User: The target is a RapZ C-terminal domain-containing protein from a Chloroflexota bacterium, possibly just one domain of it, and the binder is a nanobody.

Target sequence: MLLVVADIDRTAPRCAVSSFGYKHGPNSDADWVVDVRFLDNPFWVPELRPLTGLEEPVREFVMRQAAAGDFIQRLASLLGWTLQRGRDRGHNGLRVAVGCTGGRHRSVVMAEALAQQLRQQGIEVDLRHRDVERPDPR

Starting nanobody: EVKLVESGGGLVQPGGSLRLSCAASGSTLRILEMGWYRQTPGKQRDLVADINDEGRTAYGDSVKGRFTISRDNTKNTVYLQMNSLKPEDTAVYYCYGEYFGDLGYWGQGTQVTVSS

Predicted structure:
């Protein structure tokens, strides 16, 4: 007897993850807003200031901080649990916004890392970076 | 309630100087950074100068060498010394302050006008 994996009409849980900069205004469309300004800010490192969180030197700077990985692990676990509880009630998604000062470095790196961990849990993630392309006022 | 109050704006001739102050009141929380941004109508706020709690500074390219930011942590106050002012420096100058574990705050803005 082979177990048949039921092809039930179940939509995978979904999470919209965005990054933003607090100095560019609030993110009023999110269900959850999380602040990652507890992380050391790449802006104060001259070589990193003109870069974005989409680039490896900035990603390394942020992720080498132990709190970054810890925060993402805890947040992804909580979001996964929350999405499962909502699914039991017929709600199938959440909108999560990750904020830092300028929305170019820390929030971008952390939103990318969060999306990766959520996808590893089988969650569909729509990822957007609201402020990453805003001009750096050099 | 946290409140940021700017002062020191005004009208000045090209080549002149102004000193802006921004005092934070209503909180004993540690300020992580304070800074000055400026905005002309219809444009986004641009960094003028920023200073963190360790005394590191950052300047916008157009003001580097002419403007100096400093802070007095005992008064939770940041200053912007603006020298060699140009008509292009005309804008509303906003103080921004960021506290650990809290939202960032903006002042109401102070007008700086550089005109002959």
């Amino acid at each position: 007897m082979l177990l048949v994996v039921a092809d039930i009409d179940r939509t995978a849980p979904r999470c919209a993850v965005s990054s933003f900069g607090y100095k560019h205004g609030p993110n009023s469309d999110a269900d959850w807003v999380v602040d990652v300004r507890f992380l050391d800010n790449p802006f104060w490192v001259p070589e990193l200031r003109p870069l974005t969180g989409l680039e490896e030197p900035v990603r390394e700077f942020v992720m080498r901080q132990a709190a970054a990985g810890d925060f993402i692990q805890r947040l992804a676990s909580l979001l996964g649990w929350t999405l499962q509880r909502g699914r039991d009630r017929g709600h199938n998604g959440l909108r999560v916004a990750v904020g830092c000062t300028g929305g170019r470095h820390r929030s971008v790196v952390m939103a990318e890392a969060l999306a990766q961990q959520l996808r590893q849990q089988g969650i569909e993630v729509d990822l957007r970076h609201r402020d990453v392309e805003r001009p750096d006022p050099r | 309630e946290v409140k940021l109050v700017e002062s020191g704006g005004g009208l000045v001739q090209p080549g002149g100087s102004l000193r802006l102050s921004c005092a934070a009141s209503g909180s004993t929380l540690r300020i992580l950074e304070m800074g000055w941004y400026r905005q002309t109508p219809g444009k986004q706020r641009d960094l003028v100068a920023d200073i963190n709690d360790e005394g590191r500074t950052a300047y916008g390219d157009s003001v580097k060498g002419r403007f100096t930011i400093s802070r007095d942590n005992t008064k939770n106050t940041v200053y912007l010394q603006m020298n060699s002012l140009k008509p292009e420096d005309t804008a509303v100058y906003y103080c921004y302050g960021e506290y650990f574990g809290d939202l960032g705050y903006w002042g109401q803005g102070t007008q700086v006008t550089v005109s002959s």

Where is the site?

Model: It spans the target's helical Phe43, Trp44 and Arg49, Asp35 on a strand, and loop residues including Tyr22, Lys23, Arg37, Phe38, Asp40, Asn41 and Thr101. Numbering runs sequentially along each chain, without an antibody scheme. All structures and effects here are computed predictions, and no binding has been measured.

User: What does N52F do? The nanobody's Asn52, in CDR2, rests against target Trp44.

Model: This mutant ranks worse than the starting design, which remains the current lead. It has no reliable pose, so its contacts are unknown. A phenyl ring may be too bulky where a small polar side chain meets the tryptophan.

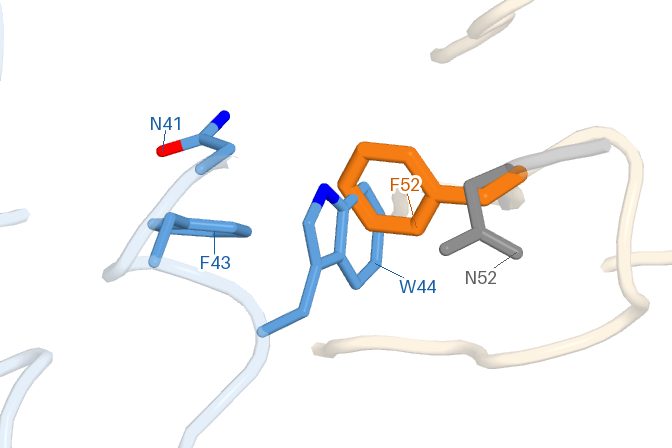
N52F overlaid on the lead's pose near target Asn41, Phe43 and Trp44, with the old side chain gray, the new one orange and target residues blue. In every panel, a dashed line is a polar contact in that particular model; the text counts only contacts that most of the models share.

User: How about E33I+L103V? Glu33 in CDR1 touches target Trp44, and Leu103 in CDR3 touches target Tyr22.

Model: The pair is predicted to be harmful and is dropped. The model cannot place this mutant with confidence. Losing a carboxylate near the tryptophan could matter, but the two edits cannot be separated.

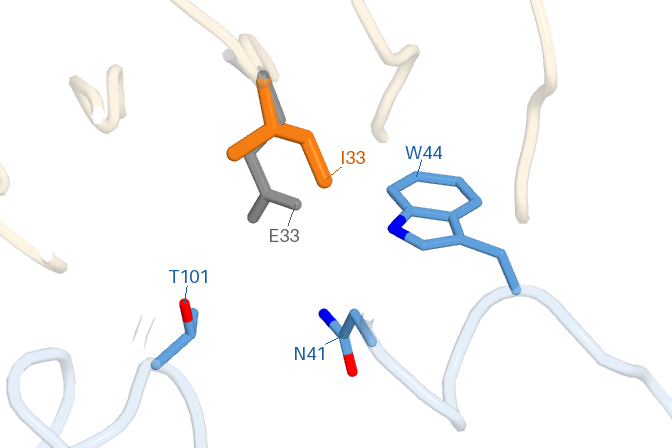
E33I overlaid on the lead's pose near target Asn41, Trp44 and Thr101.

User: And I51K+R56L+L103F? In CDR2, Ile51 grazes target Trp44 and Arg56 lies against it, while Leu103 meets target Tyr22.

Model: These rank about level with the current lead, which stays. Lys51 remains peripheral, Leu56 still covers Trp44, and Phe103 reaches target Pro26 as well as Tyr22. Leucine can apparently stand in for arginine's hydrocarbon stem here, and the wider aromatic contact brings no net gain.

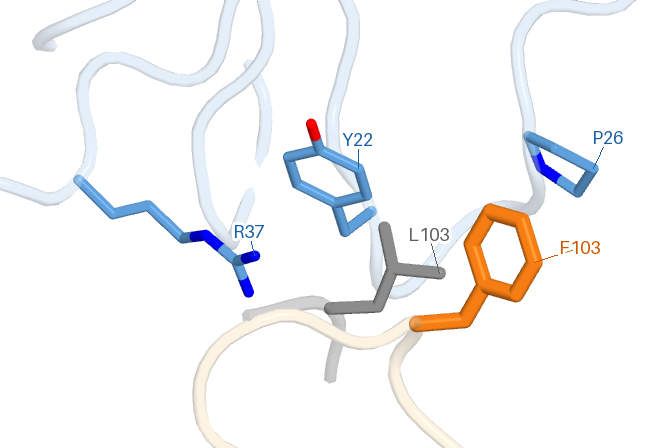
L103F beside target Tyr22, Pro26 and Arg37.

User: What about L32Y+R56G+G104A? Leu32 in CDR1 has no lasting contact, Arg56 leans on target Trp44, and Gly104 in CDR3 brushes target Arg37.

Model: The combination is expected to reduce affinity and is set aside. No dependable pose emerges. Glycine removes the side chain that covers Trp44, a plausible cost, though either added side chain could also contribute.

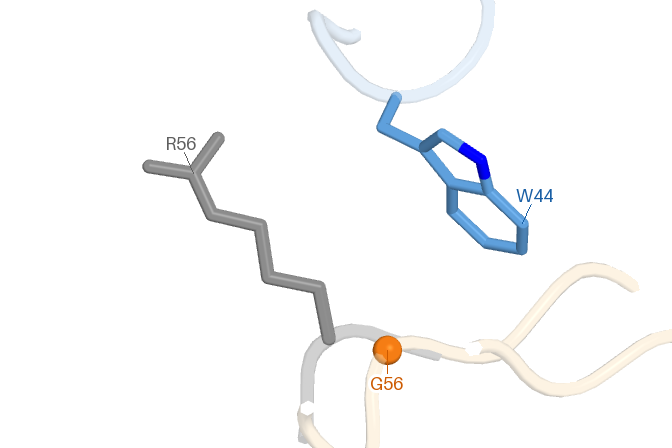
R56G beside target Trp44.

User: Take T57S+Y96D. Thr57 in CDR2 only skims target Trp44, and Tyr96 in CDR3 sits against target Lys23.

Model: Together they are predicted to be harmless, without displacing the current lead. Ser57 stays marginal, Asp96 has no steady partner, and the pose shifts. The nanobody loses its Tyr37 hydrogen bond to Lys23 and its Glu98 salt bridge to target Arg37. Meanwhile Glu33 gains hydrogen bonds to target Asn41 and Trp44, and Asp50 pairs with target Arg138, so gains may offset losses.

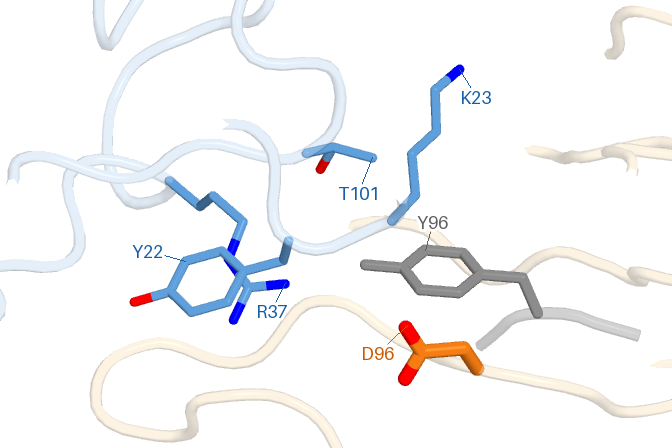
Y96D near target Tyr22, Lys23, Arg37 and Thr101.

User: What happens with Y59I? Tyr59 in CDR2 makes only glancing contact with target Arg138.

Model: The ranking is essentially unchanged, and the edit is not kept. Ile59 is just as peripheral, which probably explains the tolerance, although the nanobody's Glu33 slips off Trp44.

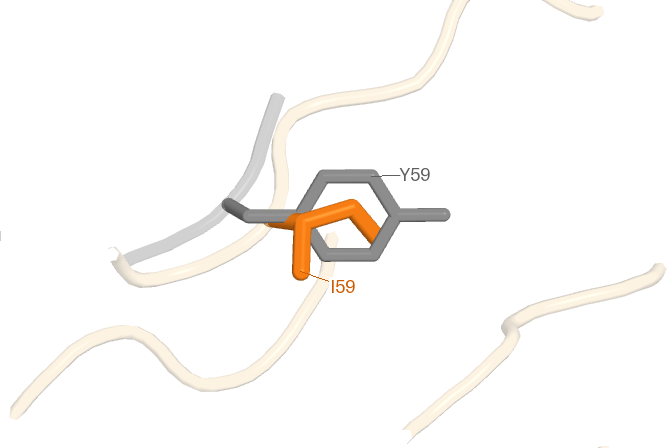
Y59I, with no target residue close enough to be drawn.

User: And D50A+L103D? Asp50 in CDR2 lies against target Trp44, and Leu103 against target Tyr22.

Model: This pair is expected to enhance affinity and becomes the current lead. Ala50 still meets Trp44, while Asp103 hardly reaches Tyr22. Glu33 gains hydrogen bonds to target Asn41 and Trp44, and the nanobody's Tyr37 loses its packing against Lys23. A methyl group may suit the indole ring better than a partly buried charge, but neither edit is tested alone.

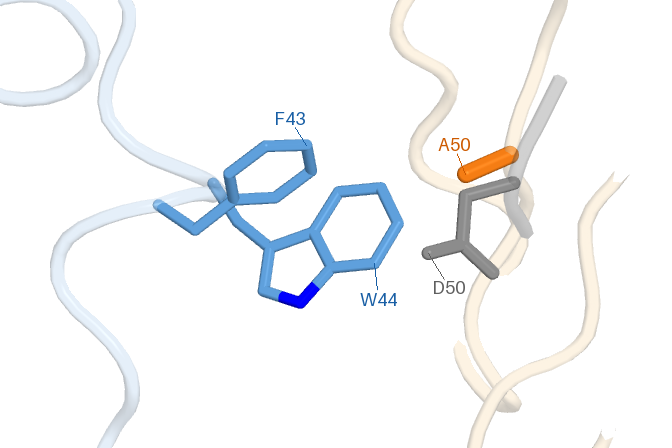
D50A beside target Phe43 and Trp44.

User: How does N52D+D102Q fare? Asn52 touches target Trp44, and Asp102 in CDR3 makes a backbone hydrogen bond with target Arg37.

Model: It ranks better, so both edits join the current lead. Asp52 and Gln102 preserve those contacts. The nanobody's Arg56 trades a hydrogen bond to the Trp44 backbone for a salt bridge with target Asp40, and Glu33 loses its hydrogen bond to Trp44. The new charge pair may explain the gain, though which edit promotes it is unclear.

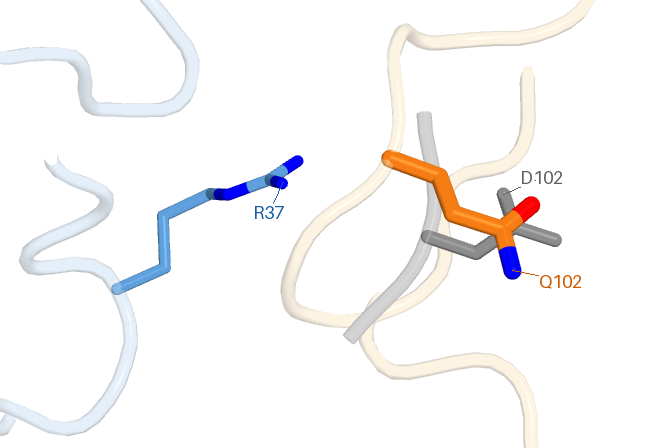
D102Q beside target Arg37.

User: Consider Y99E+F100R+D103Y, all in CDR3. Tyr99 has a backbone hydrogen bond with target Arg37, Phe100 covers target Asp35, Arg37 and Phe38, and Asp103 skirts target Tyr22 and Pro26.

Model: The predicted effect is harmful, so the current lead holds. Glu99 loses the hydrogen bond, and Arg100 only grazes the patch that phenylalanine covers. Tyr103 settles against target Tyr22, Gly25 and Pro26 and hydrogen-bonds to the Asn27 backbone. Those additions apparently cannot make up for a looser hold around Arg37.

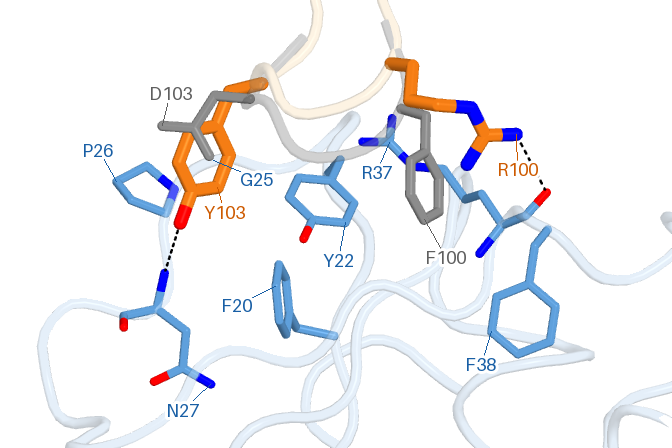
D103Y and F100R near target Tyr22, Pro26, Asn27, Arg37 and Phe38.

User: What about E98A+D103S? Glu98 in CDR3 forms a salt bridge with target Arg37 and a hydrogen bond with target Thr101, packing against both. Asp103 lies at the edge of target Tyr22 and Pro26.

Model: This mutant ranks far worse and is discarded. Ala98 scarcely reaches Arg37, and Ser103 stays marginal. The nanobody's Glu33 and Tyr96 now touch Thr101, but the charge pair is gone. That is the likelier cause, since Asp103 has little contact to lose.

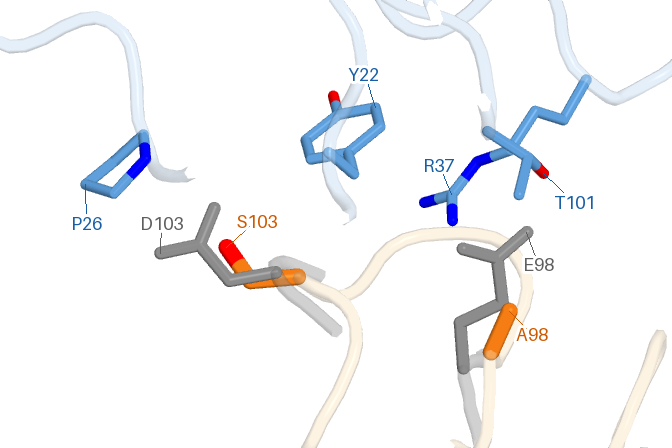
E98A and D103S near target Tyr22, Pro26, Arg37 and Thr101.

User: And A50D+E98F? Ala50 meets target Trp44, and Glu98 engages target Arg37 and Thr101.

Model: A large reduction in affinity is expected, and neither edit is kept. The pose is too uncertain to read. The mutant puts a charge back beside Trp44 and removes Arg37's acidic partner, and both changes may hurt.

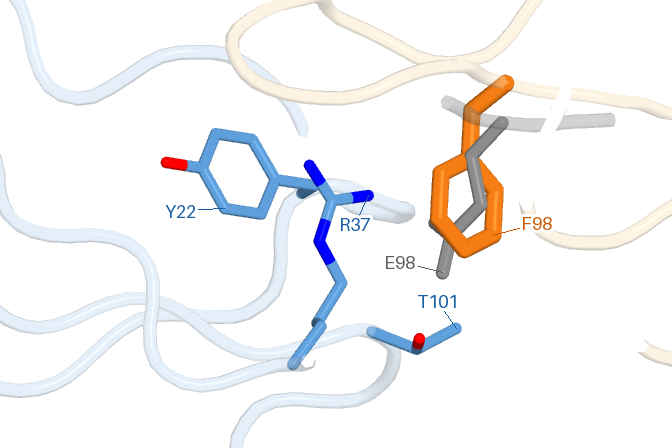
E98F near target Tyr22, Arg37 and Thr101.

User: What does R56F+Y96H do? Arg56 pairs with target Asp40 and lies on Trp44, while Tyr96 touches target Lys23.

Model: It falls far below the current lead in rank and is dropped, with no trustworthy pose. Phenylalanine cannot form the Asp40 salt bridge. The earlier tolerance of leucine comes from a design lacking that bridge, so arginine may matter more now, although His96 could share the blame.

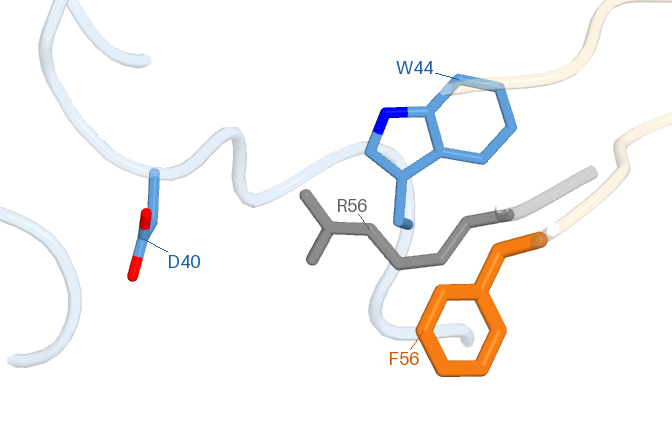
R56F beside target Asp40 and Trp44.

User: How about Y96A+E98L? Tyr96 rests on target Lys23, and Glu98 bonds with target Arg37 and Thr101.

Model: These are predicted to be very harmful, leaving the current lead in place. The model finds no convincing pose. Tyr96 can be replaced without net loss in an earlier mutant, whereas every mutant replacing Glu98 fares very badly. That points toward the carboxylate, although it is never edited alone.

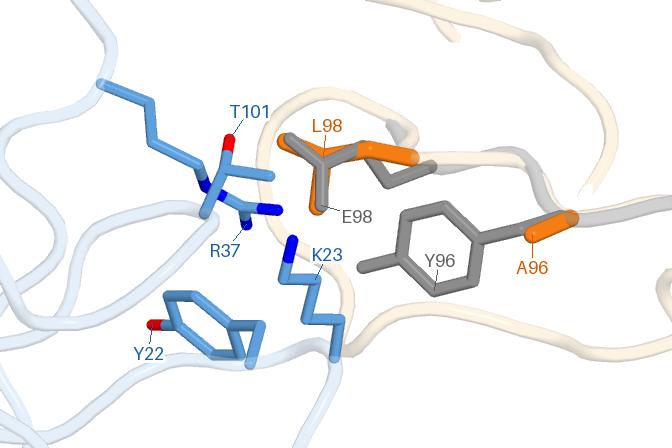
E98L and Y96A overlaid on the lead's pose near target Tyr22, Lys23, Arg37 and Thr101.

User: And L32K+I51L? Leu32 now brushes target Arg37, and Ile51 brushes target Trp44.

Model: The pair ranks worse and is not carried forward. Lys32 hydrogen-bonds to the Arg37 backbone, Leu51 stays peripheral, and Glu33 regains its bond to Trp44. However, the nanobody loses the Arg56 salt bridge, the Tyr99 backbone bond and the contact of framework Leu47 with target Pro137. The new bonds seem to come at the expense of more useful contacts.

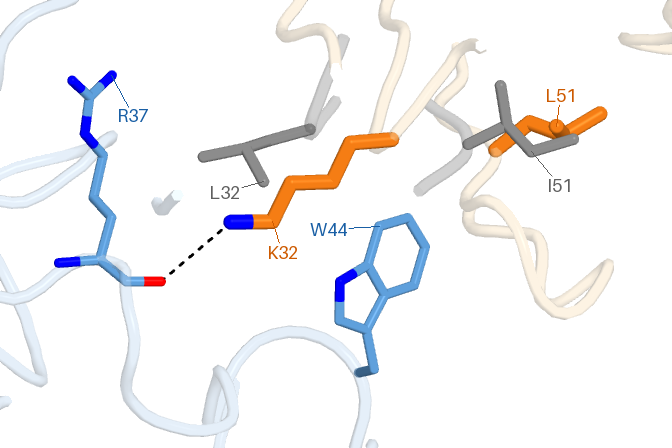
L32K and I51L near target Arg37 and Trp44.

User: What about Y99I? Tyr99 holds target Arg37 through a backbone hydrogen bond.

Model: This edit is predicted to be helpful and enters the current lead. Ile99 keeps the same bond, so the contacts do not explain the gain. Perhaps a beta-branched side chain steadies the extended backbone of CDR3.

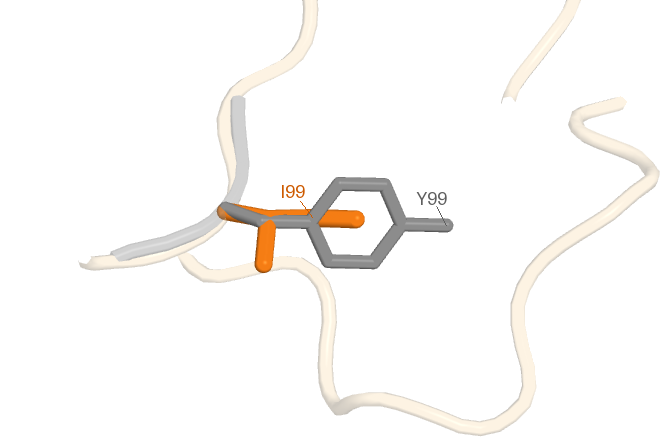
Y99I, with no target residue close enough to be drawn.

User: How does T57W+Y59D+G104S do? Thr57, Tyr59 and Gly104 lightly touch target Trp44, Arg138 and Tyr22, respectively.

Model: Enhanced affinity is expected, and this mutant becomes the current lead. Ser104 hydrogen-bonds to the backbone of target Tyr22 and Lys23, Trp57 skims Trp44 and Arg49, and Asp59 has no lasting contact. Tyr96 leaves Lys23, and Glu98 loses its Arg37 packing and Thr101 hydrogen bond but keeps its salt bridge. The serine's bonds are the most visible explanation, though the edit is not isolated.

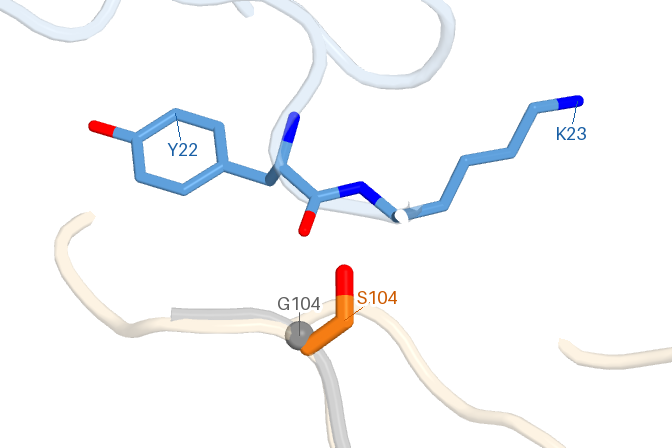
G104S beside target Tyr22 and Lys23.

User: And I99L+F100L? Ile99 has the backbone bond with target Arg37, and Phe100 lies over target Asp35, Arg37 and Phe38.

Model: The mutant ranks worse, so the current lead stands. Both leucines retain those contacts, and Ser104 adds packing against Tyr22, leaving no obvious explanation. Leucine may fill the patch less well than a flat ring, or support the loop less well than isoleucine.

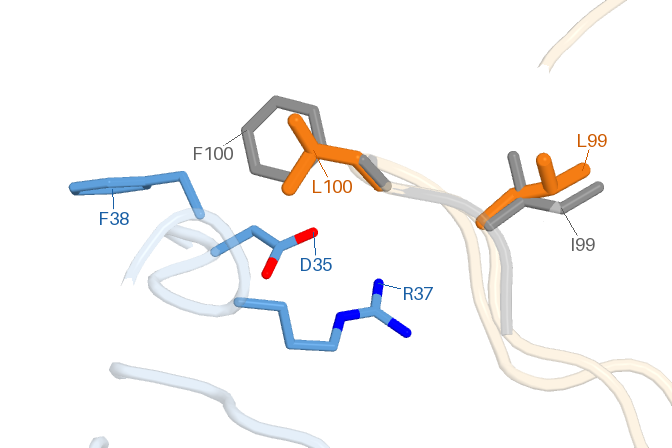
F100L and I99L near target Asp35, Arg37 and Phe38.

User: What happens with E33Q+D52L? Both old residues lie against target Trp44, and Asp52 also hydrogen-bonds to it.

Model: The pair is expected to reduce affinity sharply and is rejected. No pose is reliable. Leucine cannot supply Asp52's hydrogen bond, and like phenylalanine it puts a larger nonpolar group there. Neutralizing Glu33 may add to the damage.

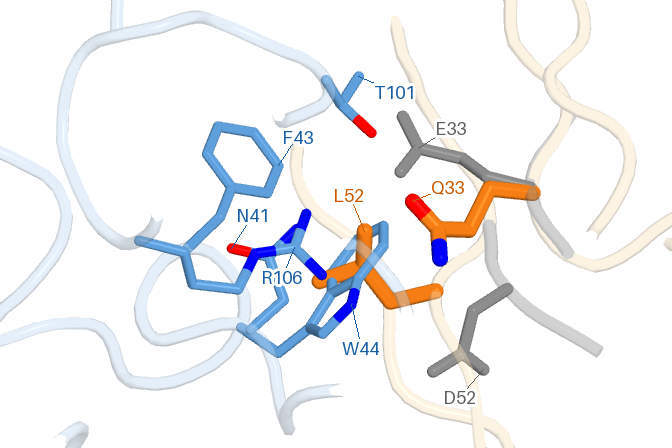
E33Q and D52L overlaid on the lead's pose near target Asn41, Phe43, Trp44, Thr101 and Arg106.

User: Which design is best overall, and what does this target want?

Model: The best carries D50A+N52D+T57W+Y59D+Y99I+D102Q+L103D+G104S. It ranks far better than the start and has a confidently predicted interface.

Final nanobody: EVKLVESGGGLVQPGGSLRLSCAASGSTLRILEMGWYRQTPGKQRDLVAAIDDEGRWADGDSVKGRFTISRDNTKNTVYLQMNSLKPEDTAVYYCYGEIFGQDSYWGQGTQVTVSS

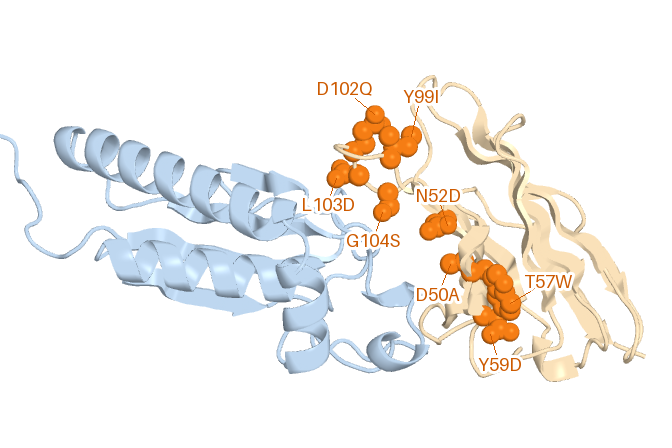
The whole final complex, with the target pale blue, the nanobody pale orange and side chains that differ from the start as orange spheres.

Around target Trp44, the predictions favor a small nonpolar Ala50, a short hydrogen-bonding Asp52, retention of Glu33, and an Arg56 that covers the ring while pairing with target Asp40. The nanobody's Ala58 adds contact with Phe43 and Trp44.

Around target Arg37, they favor acidic Glu98 for the salt bridge, isoleucine at 99 and an aromatic Phe100 over Asp35, Arg37 and Phe38. Backbone hydrogen bonds from the nanobody's Ile99, Gly101 and Gln102 fasten CDR3 along this stretch. At target Tyr22 and Lys23, they favor a small polar Ser104 bonding to the backbone, with framework Tyr37 and Trp106 against the lysine.

The predictions argue against removing the charge at 98, placing bulky nonpolar groups at 52, replacing Phe100, or giving up the Arg56 salt bridge. Extra aromatic contact at 103 brings no net gain in the mutants that have it. Since most edits come in groups, these preferences are largely inferences from combinations.